Target, protein GrpE from Candidatus Nomurabacteria (possibly a single domain): MDENWRKGVEYIYSQMNTVFEEYGVKAVGEVGESFDPVIHQPVEMVPTDKKEEDHKVSSVVQKGYKLGERVLRPARVNLYEYKDGDK

Starting binder, a 94-residue minibinder: ELLKFFKEFESSKSPKKGNESRYSDFRYIVRKLKKNGDGGLEFLVDLKDIFEEPEKIESPDELIKIMEDEISRNVKDPEIRKLLLSYFFLVLIQ

The two are predicted to dock like this:
Amino acid sequence: MDENWRKGVEYIYSQMNTVFEEYGVKAVGEVGESFDPVIHQPVEMVPTDKKEEDHKVSSVVQKGYKLGERVLRPARVNLYEYKDGDK
Amino acid sequence: ELLKFFKEFESSKSPKKGNESRYSDFRYIVRKLKKNGDGGLEFLVDLKDIFEEPEKIESPDELIKIMEDEISRNVKDPEIRKLLLSYFFLVLIQ
């Protein structure tokens, strides 16, 4: 029961990905990407004590998509903000 | 509301063949969306979100309800709404 309908969900997801590939639609928004205001819409800043994470995507709230240079929908992301201590 | 839709769908659908037929049905529906101007690729992007985190959906009934709400909000043509819901329903209850 649970396996059958979830296989249907996986099938639908696969079909949508195939159609997106046929049209050239590409996902944007992955953890670890540097912030790009063209393709990212920040939702929340998350503190980090690692400088190298500053303004990198900490999590993806909602994937974005683009078609060539046209952004169909920006990715909604949380971003790291470097904090070097108590102040 | 879903029961009415599926009853009408069962009475109006054409026979289709195998898995290739179901893929052809989805591509056909996508072409109709683009041709009709009912949100096109932007709507499909929003619809795909539902399938990005399938573990958050506890039952096929819940999924169909979420999809019905999303399709009703974004697709004006009732025939295209029927095709989309029927496609998803058939795949999920297979």

The target site is a helical face running from Trp5 to Tyr23, flanked by Gln62, Lys63, Tyr65, Leu72 and Arg73. All structures and binding outcomes here are computed by a model, not measured. Each design is made from and compared with the template, the best binder so far. Swapped residues are the binder's, and the partners they touch are the target's.

Design 1 swaps aspartate 49 to threonine, glutamate 52 to tryptophan and proline 54 to glutamine. Asp49 bonds to Gln62 and Arg73, Glu52 to Tyr13, Lys63 and Tyr65, and the Pro54 backbone to Arg6. The combination seems unfavorable to predicted binding. The model cannot place this binder reliably, perhaps because both acids facing Lys63 and Arg73 are gone.

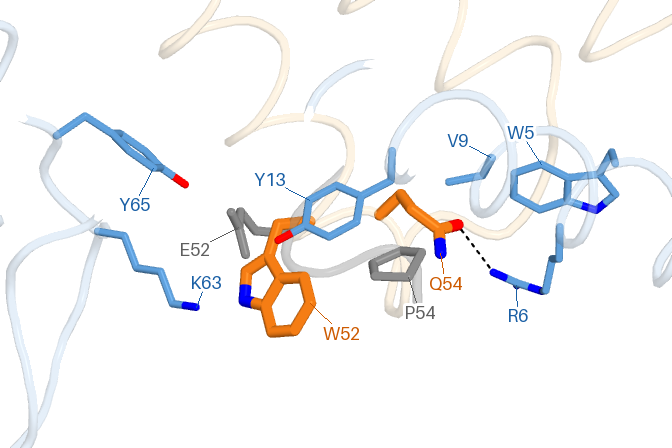
Glutamate 52 to tryptophan and proline 54 to glutamine near Arg6, Tyr13, Lys63 and Tyr65, with old side chains gray, new ones orange and target residues blue. Only one of the repeated predictions is pictured each time, with dashes for its possible hydrogen bonds; the text goes by what most predictions agree on, which may be fewer bonds.

Design 2 swaps valine 45 to isoleucine, phenylalanine 51 to leucine and isoleucine 57 to phenylalanine. Val45 touches Phe20, Tyr65, Leu72 and Arg73; Phe51 touches Val9, Ile12, Tyr13 and Met16; Ile57 touches Trp5 and Arg6. Per the model, affinity probably does not change. Ile45 loses Arg73, Leu51 loses Tyr13 and Met16, and Phe57 loses Trp5. New packing by binder Leu41 and Leu44 may compensate.

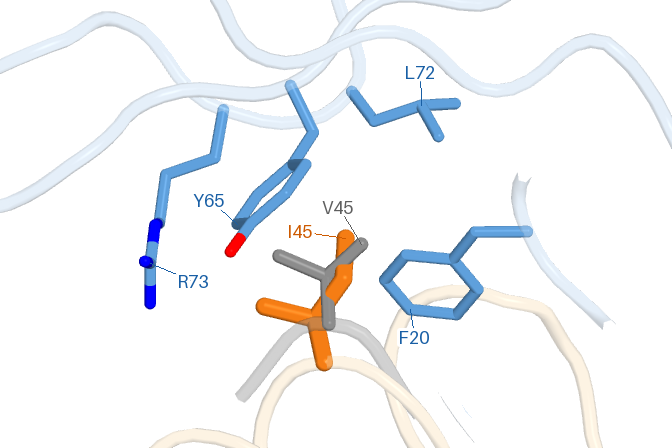
Valine 45 to isoleucine beside Phe20, Tyr65, Leu72 and Arg73.

Design 3 swaps lysine 34 to isoleucine, lysine 48 to methionine and tyrosine 87 to phenylalanine. Lys34 rests on Tyr23, and Tyr87 grazes Tyr11, Ile12 and Gln15. Lys48 lies across Tyr13, Met16 and Phe20, hydrogen bonding to Asn17 and Tyr65. From what the model says, the set likely enhances binding, and it becomes the template. Ile34 keeps Tyr23, Met48 keeps the packing without the hydrogen bonds, and Phe87 settles against Tyr11 and Ile12. Each swap removes a polar group from largely nonpolar surroundings, a plausible shared explanation.

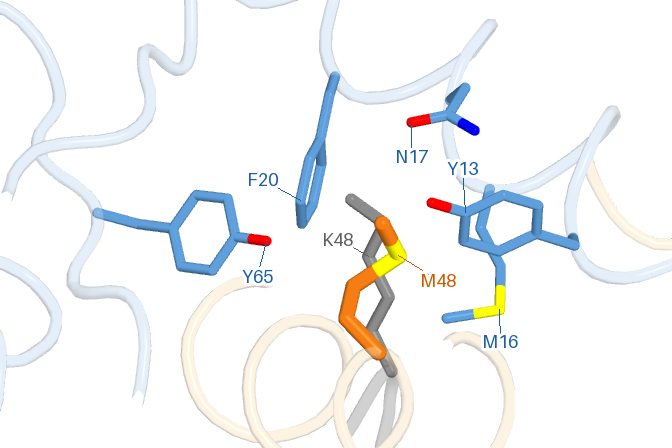
Lysine 48 to methionine among Tyr13, Met16, Asn17, Phe20 and Tyr65.

Design 4 swaps aspartate 25 to proline, isoleucine 34 to asparagine and leucine 63 to tyrosine. Asp25 has no lasting partner, Ile34 touches Tyr23, and Leu63 touches Trp5. Following these swaps, the binder is expected to bind about as strongly as before. Asn34 hydrogen bonds to Tyr23 and Arg70, and Tyr63 adds Val9. Lost contacts elsewhere, including binder Leu47 with Met16, may cancel these gains.

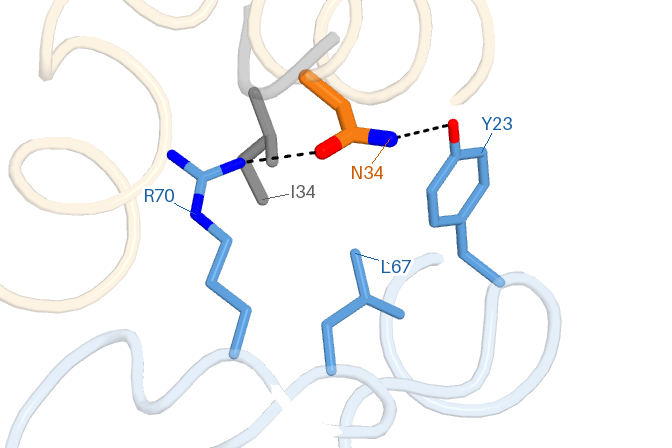
Isoleucine 34 to asparagine near Tyr23 and Arg70, with the old binder overlaid on the new pose.

Design 5 swaps only valine 45 to isoleucine, where the valine meets Phe20, Tyr65, Leu72 and Arg73. The modelled complex is likely tighter, and this design becomes the template. Ile45 keeps the first three partners, and binder Tyr23 and Phe26 gain packing on the target helix, although two salt bridges lapse elsewhere. The extra carbon may fill this nonpolar patch better; in design 2, the other swaps or the earlier template may have hidden the benefit.

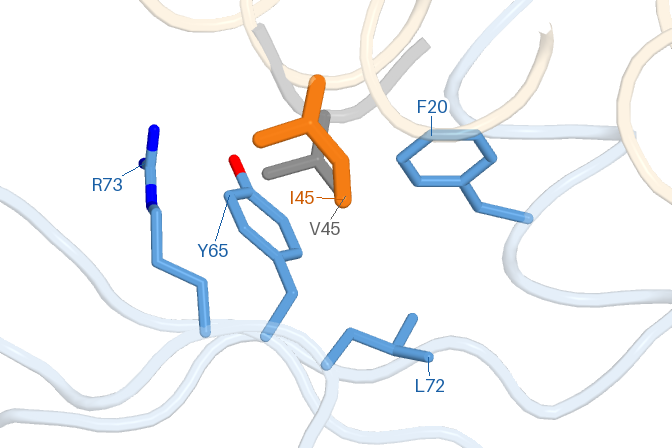
Valine 45 to isoleucine against Phe20, Tyr65, Leu72 and Arg73.

Design 6 swaps leucine 41 to phenylalanine, aspartate 49 to serine and phenylalanine 51 to isoleucine. Leu41 touches Phe20 and Leu72, Asp49 bonds to Gln62 and Arg73, and Phe51 spans Val9, Ile12, Tyr13 and Met16. The predicted verdict is an impaired binder. Phe41 adds Val25 and Leu67, but Ile51 loses Met16 and Ser49 keeps only a hydrogen bond to Arg73. Binder Glu52 also loses its salt bridge to Lys63, so weaker charge pairing may be responsible.

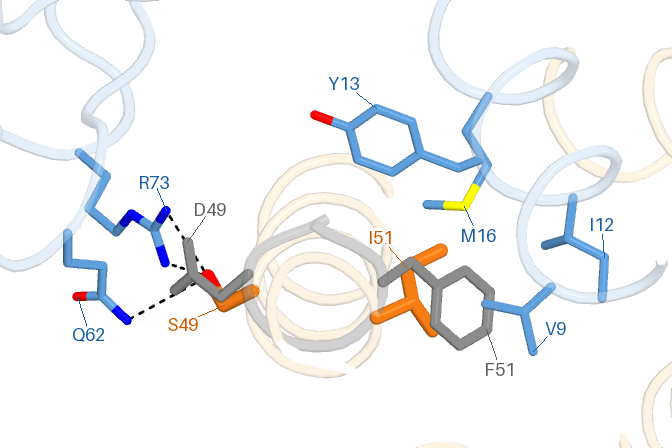
Phenylalanine 51 to isoleucine and aspartate 49 to serine near Val9, Ile12, Tyr13, Met16, Gln62 and Arg73.

Design 7 swaps phenylalanine 51 to tyrosine, where the ring lies against Val9, Ile12, Tyr13 and Met16. This seems inconsequential for predicted binding. Tyr51 keeps the same partners, and its hydroxyl apparently adds nothing.

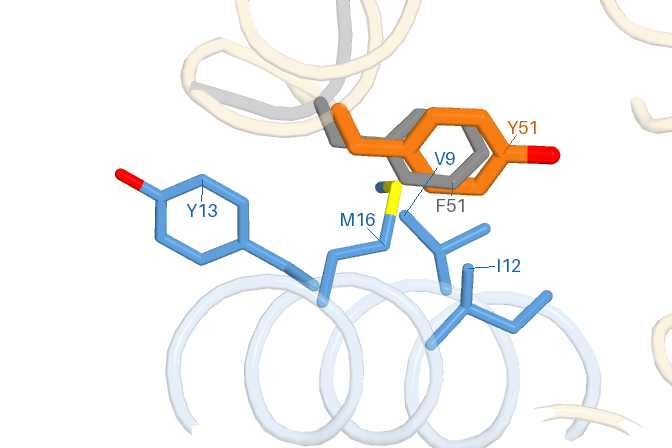
Phenylalanine 51 to tyrosine beside Val9, Ile12, Tyr13 and Met16.

Design 8 swaps proline 15 to leucine, in a loop with no persistent target contact. Per the model, this probably does not alter affinity. Leu15 finds no steady partner either, which would explain the indifference.

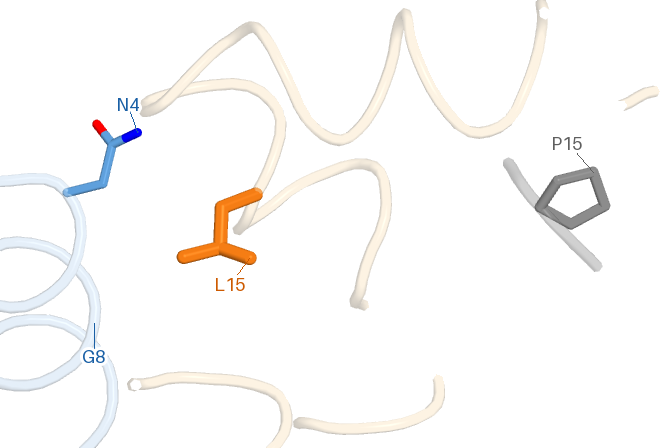
Proline 15 to leucine with target Asn4 and Gly8, the old binder overlaid on the new pose.

Design 9 swaps phenylalanine 26 to arginine, leucine 41 to aspartate and glutamate 52 to phenylalanine. Phe26 touches Ile12, Gln15 and Met16; Leu41 touches Phe20 and Leu72; Glu52 bonds to Tyr13, Lys63 and Tyr65. From what the model says, binding likely diminishes sharply. No dependable pose emerges, plausibly because charges land on two nonpolar patches while a polar one loses its acid.

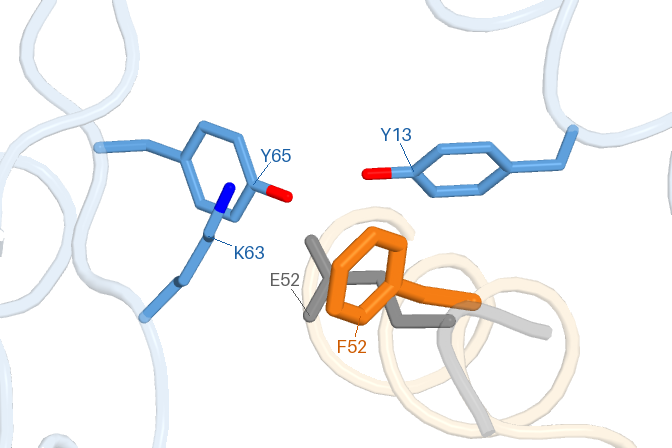
Glutamate 52 to phenylalanine near Tyr13, Lys63 and Tyr65.

Design 10 swaps isoleucine 34 to methionine, where the isoleucine now touches Phe20 and Tyr23. The binder is expected to bind as strongly as before. Met34 keeps both partners, suggesting that this spot accepts either nonpolar shape.

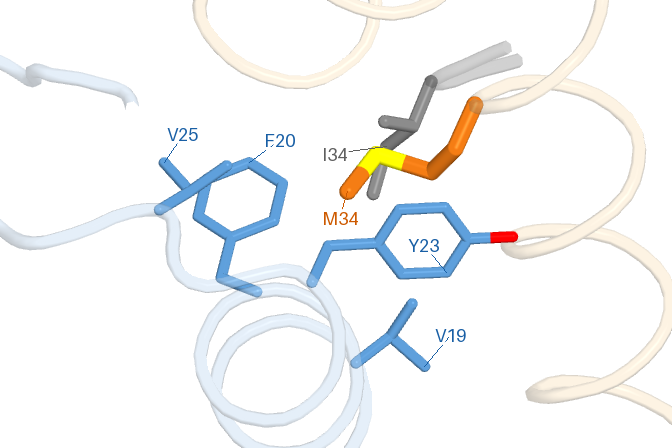
Isoleucine 34 to methionine near Val19, Phe20, Tyr23 and Val25.

Design 11 swaps phenylalanine 26 to histidine, aspartate 49 to glutamate and glutamate 55 to aspartate. Phe26 covers Ile12, Gln15 and Met16, Asp49 bonds to Gln62 and Arg73, and Glu55 only brushes Arg6. The modelled complex is likely much looser. Glu49 keeps both bonds and Asp55 stays peripheral, but His26 trades Met16 for Tyr11, and binder Glu52 lets go of Lys63. The more polar ring and the lost salt bridge are both candidate causes.

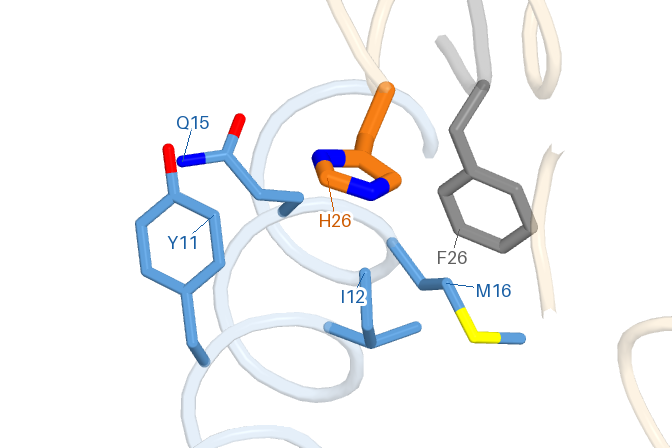
Phenylalanine 26 to histidine near Tyr11, Ile12, Gln15 and Met16.

Design 12 swaps arginine 27 to glutamine, phenylalanine 51 to leucine and proline 54 to alanine. Arg27 hydrogen bonds to Gln15 and touches Val19, Phe51 spans Val9, Ile12, Tyr13 and Met16, and the Pro54 backbone bonds to Arg6. The predicted verdict is an improved binder, which becomes the template. Gln27 keeps the arginine's contacts, Leu51 gives up Met16, and Ala54 retains Arg6 while adding Val9. Smaller side chains may let the helices seat better, though no single swap can be credited.

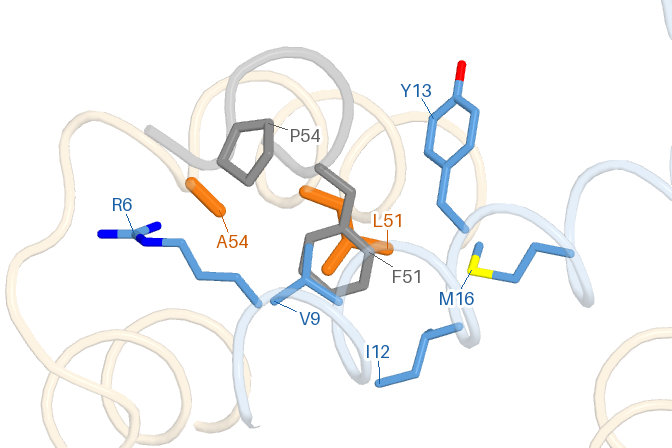
Phenylalanine 51 to leucine and proline 54 to alanine along Arg6, Val9, Ile12, Tyr13 and Met16.

Design 13 swaps arginine 31 to lysine, isoleucine 34 to arginine and phenylalanine 88 to tryptophan. Arg31 forms a salt bridge with Glu22 and leans on Tyr23, Ile34 touches Phe20 and Tyr23, and Phe88 touches Ile12. The set seems highly unfavorable to predicted binding. Lys31 misses Glu22, Arg34 loses Phe20, and Trp88 adds Met16. Binder Phe26 leaves Ile12 and Gln27 leaves Gln15, suggesting that their helix is dislodged.

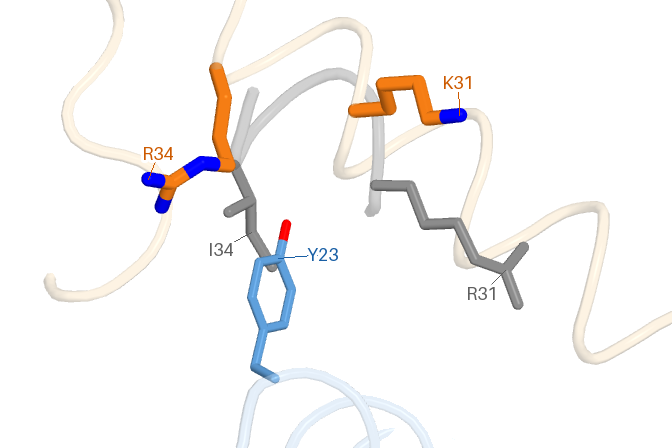
Isoleucine 34 to arginine and arginine 31 to lysine near target Tyr23, with the old binder overlaid on the new pose.

Design 14 swaps arginine 31 to lysine, leucine 44 to aspartate and serine 59 to asparagine. Arg31 engages Glu22 and Tyr23, Leu44 sits on Met16 and Phe20, and Ser59 skims Trp5. Per the model, affinity probably falls steeply. Lys31 keeps the salt bridge this time, and Asn59 has no regular partner. Asp44 presses a charge against Met16 and Phe20, the likeliest cost.

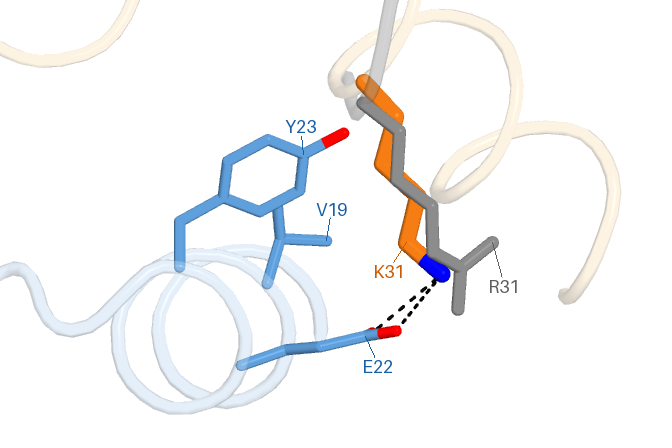
Arginine 31 to lysine near Val19, Glu22 and Tyr23.

Design 15 swaps arginine 31 to phenylalanine, isoleucine 45 to valine and leucine 51 to tyrosine. Arg31 engages Glu22 and Tyr23; Ile45 touches Phe20, Tyr65 and Leu72; Leu51 touches Val9, Ile12 and Tyr13. From what the model says, binding likely diminishes greatly. Phe31 cannot pair with Glu22, Val45 trades Leu72 for Arg73, and Tyr51 trades Ile12 for Met16. Since tyrosine was tolerated in design 7, the lost salt bridge and the reversal of design 5 are stronger suspects.

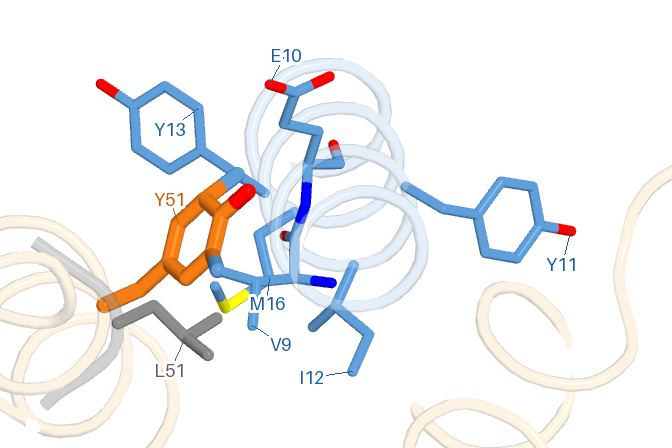
Leucine 51 to tyrosine near Val9, Ile12, Tyr13 and Met16.

Design 16 swaps arginine 31 to glutamine, alanine 54 to methionine and leucine 92 to glutamate. Arg31 engages Glu22 and Tyr23, Ala54 meets Arg6 and Val9, and Leu92 covers Gly8, Val9 and Ile12. The binder is expected to bind far more weakly. The pose shifts: Gln31 keeps only Tyr23, Met54 extends to Glu10, and Glu92 falls out of contact. Losing both a salt bridge and a nonpolar anchor may explain the movement.

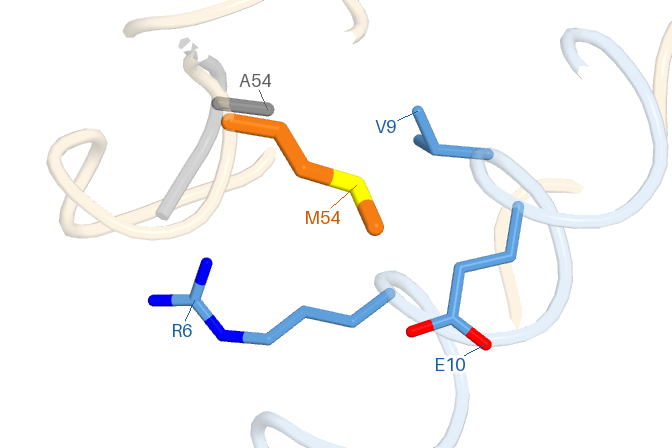
Alanine 54 to methionine near Arg6, Val9 and Glu10.

The best binder overall is design 12, which carries the swaps of designs 3, 5 and 12 and is predicted to bind far better than the starting binder: ELLKFFKEFESSKSPKKGNESRYSDFQYIVRKLIKNGDGGLEFLIDLMDILEEAEKIESPDELIKIMEDEISRNVKDPEIRKLLLSFFFLVLIQ

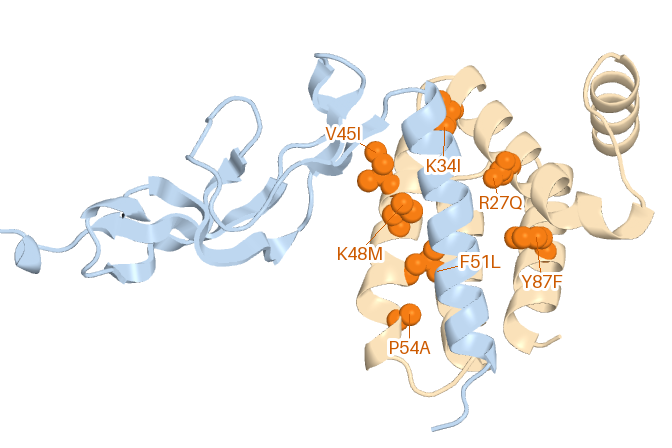
The final complex, with the target pale blue, the binder pale orange and side chains that differ from the start as orange spheres.

The predictions favor nonpolar cover along the target helix. Binder Phe26, Leu51, Phe88 and Leu92 surround target Ile12, while binder Leu41, Leu44, Ile45 and Met48 surround target Phe20. Isoleucine is preferred to valine at binder position 45. Position 34 accepts isoleucine or methionine, position 51 accommodates leucine or an aromatic ring, and the best design has a small alanine at 54.

At the rim, the predictions favor complementary polar groups: binder Asp49 for target Arg73 and Gln62, Glu52 for Lys63 and Tyr13, Arg31 for Glu22, and Gln27 for Gln15. They argue against charged or polar residues at binder positions 26, 41, 44 and 92, and against giving up Arg31 or the acids at 49 and 52. These cautions are inferences, since each rests on designs carrying several swaps at once.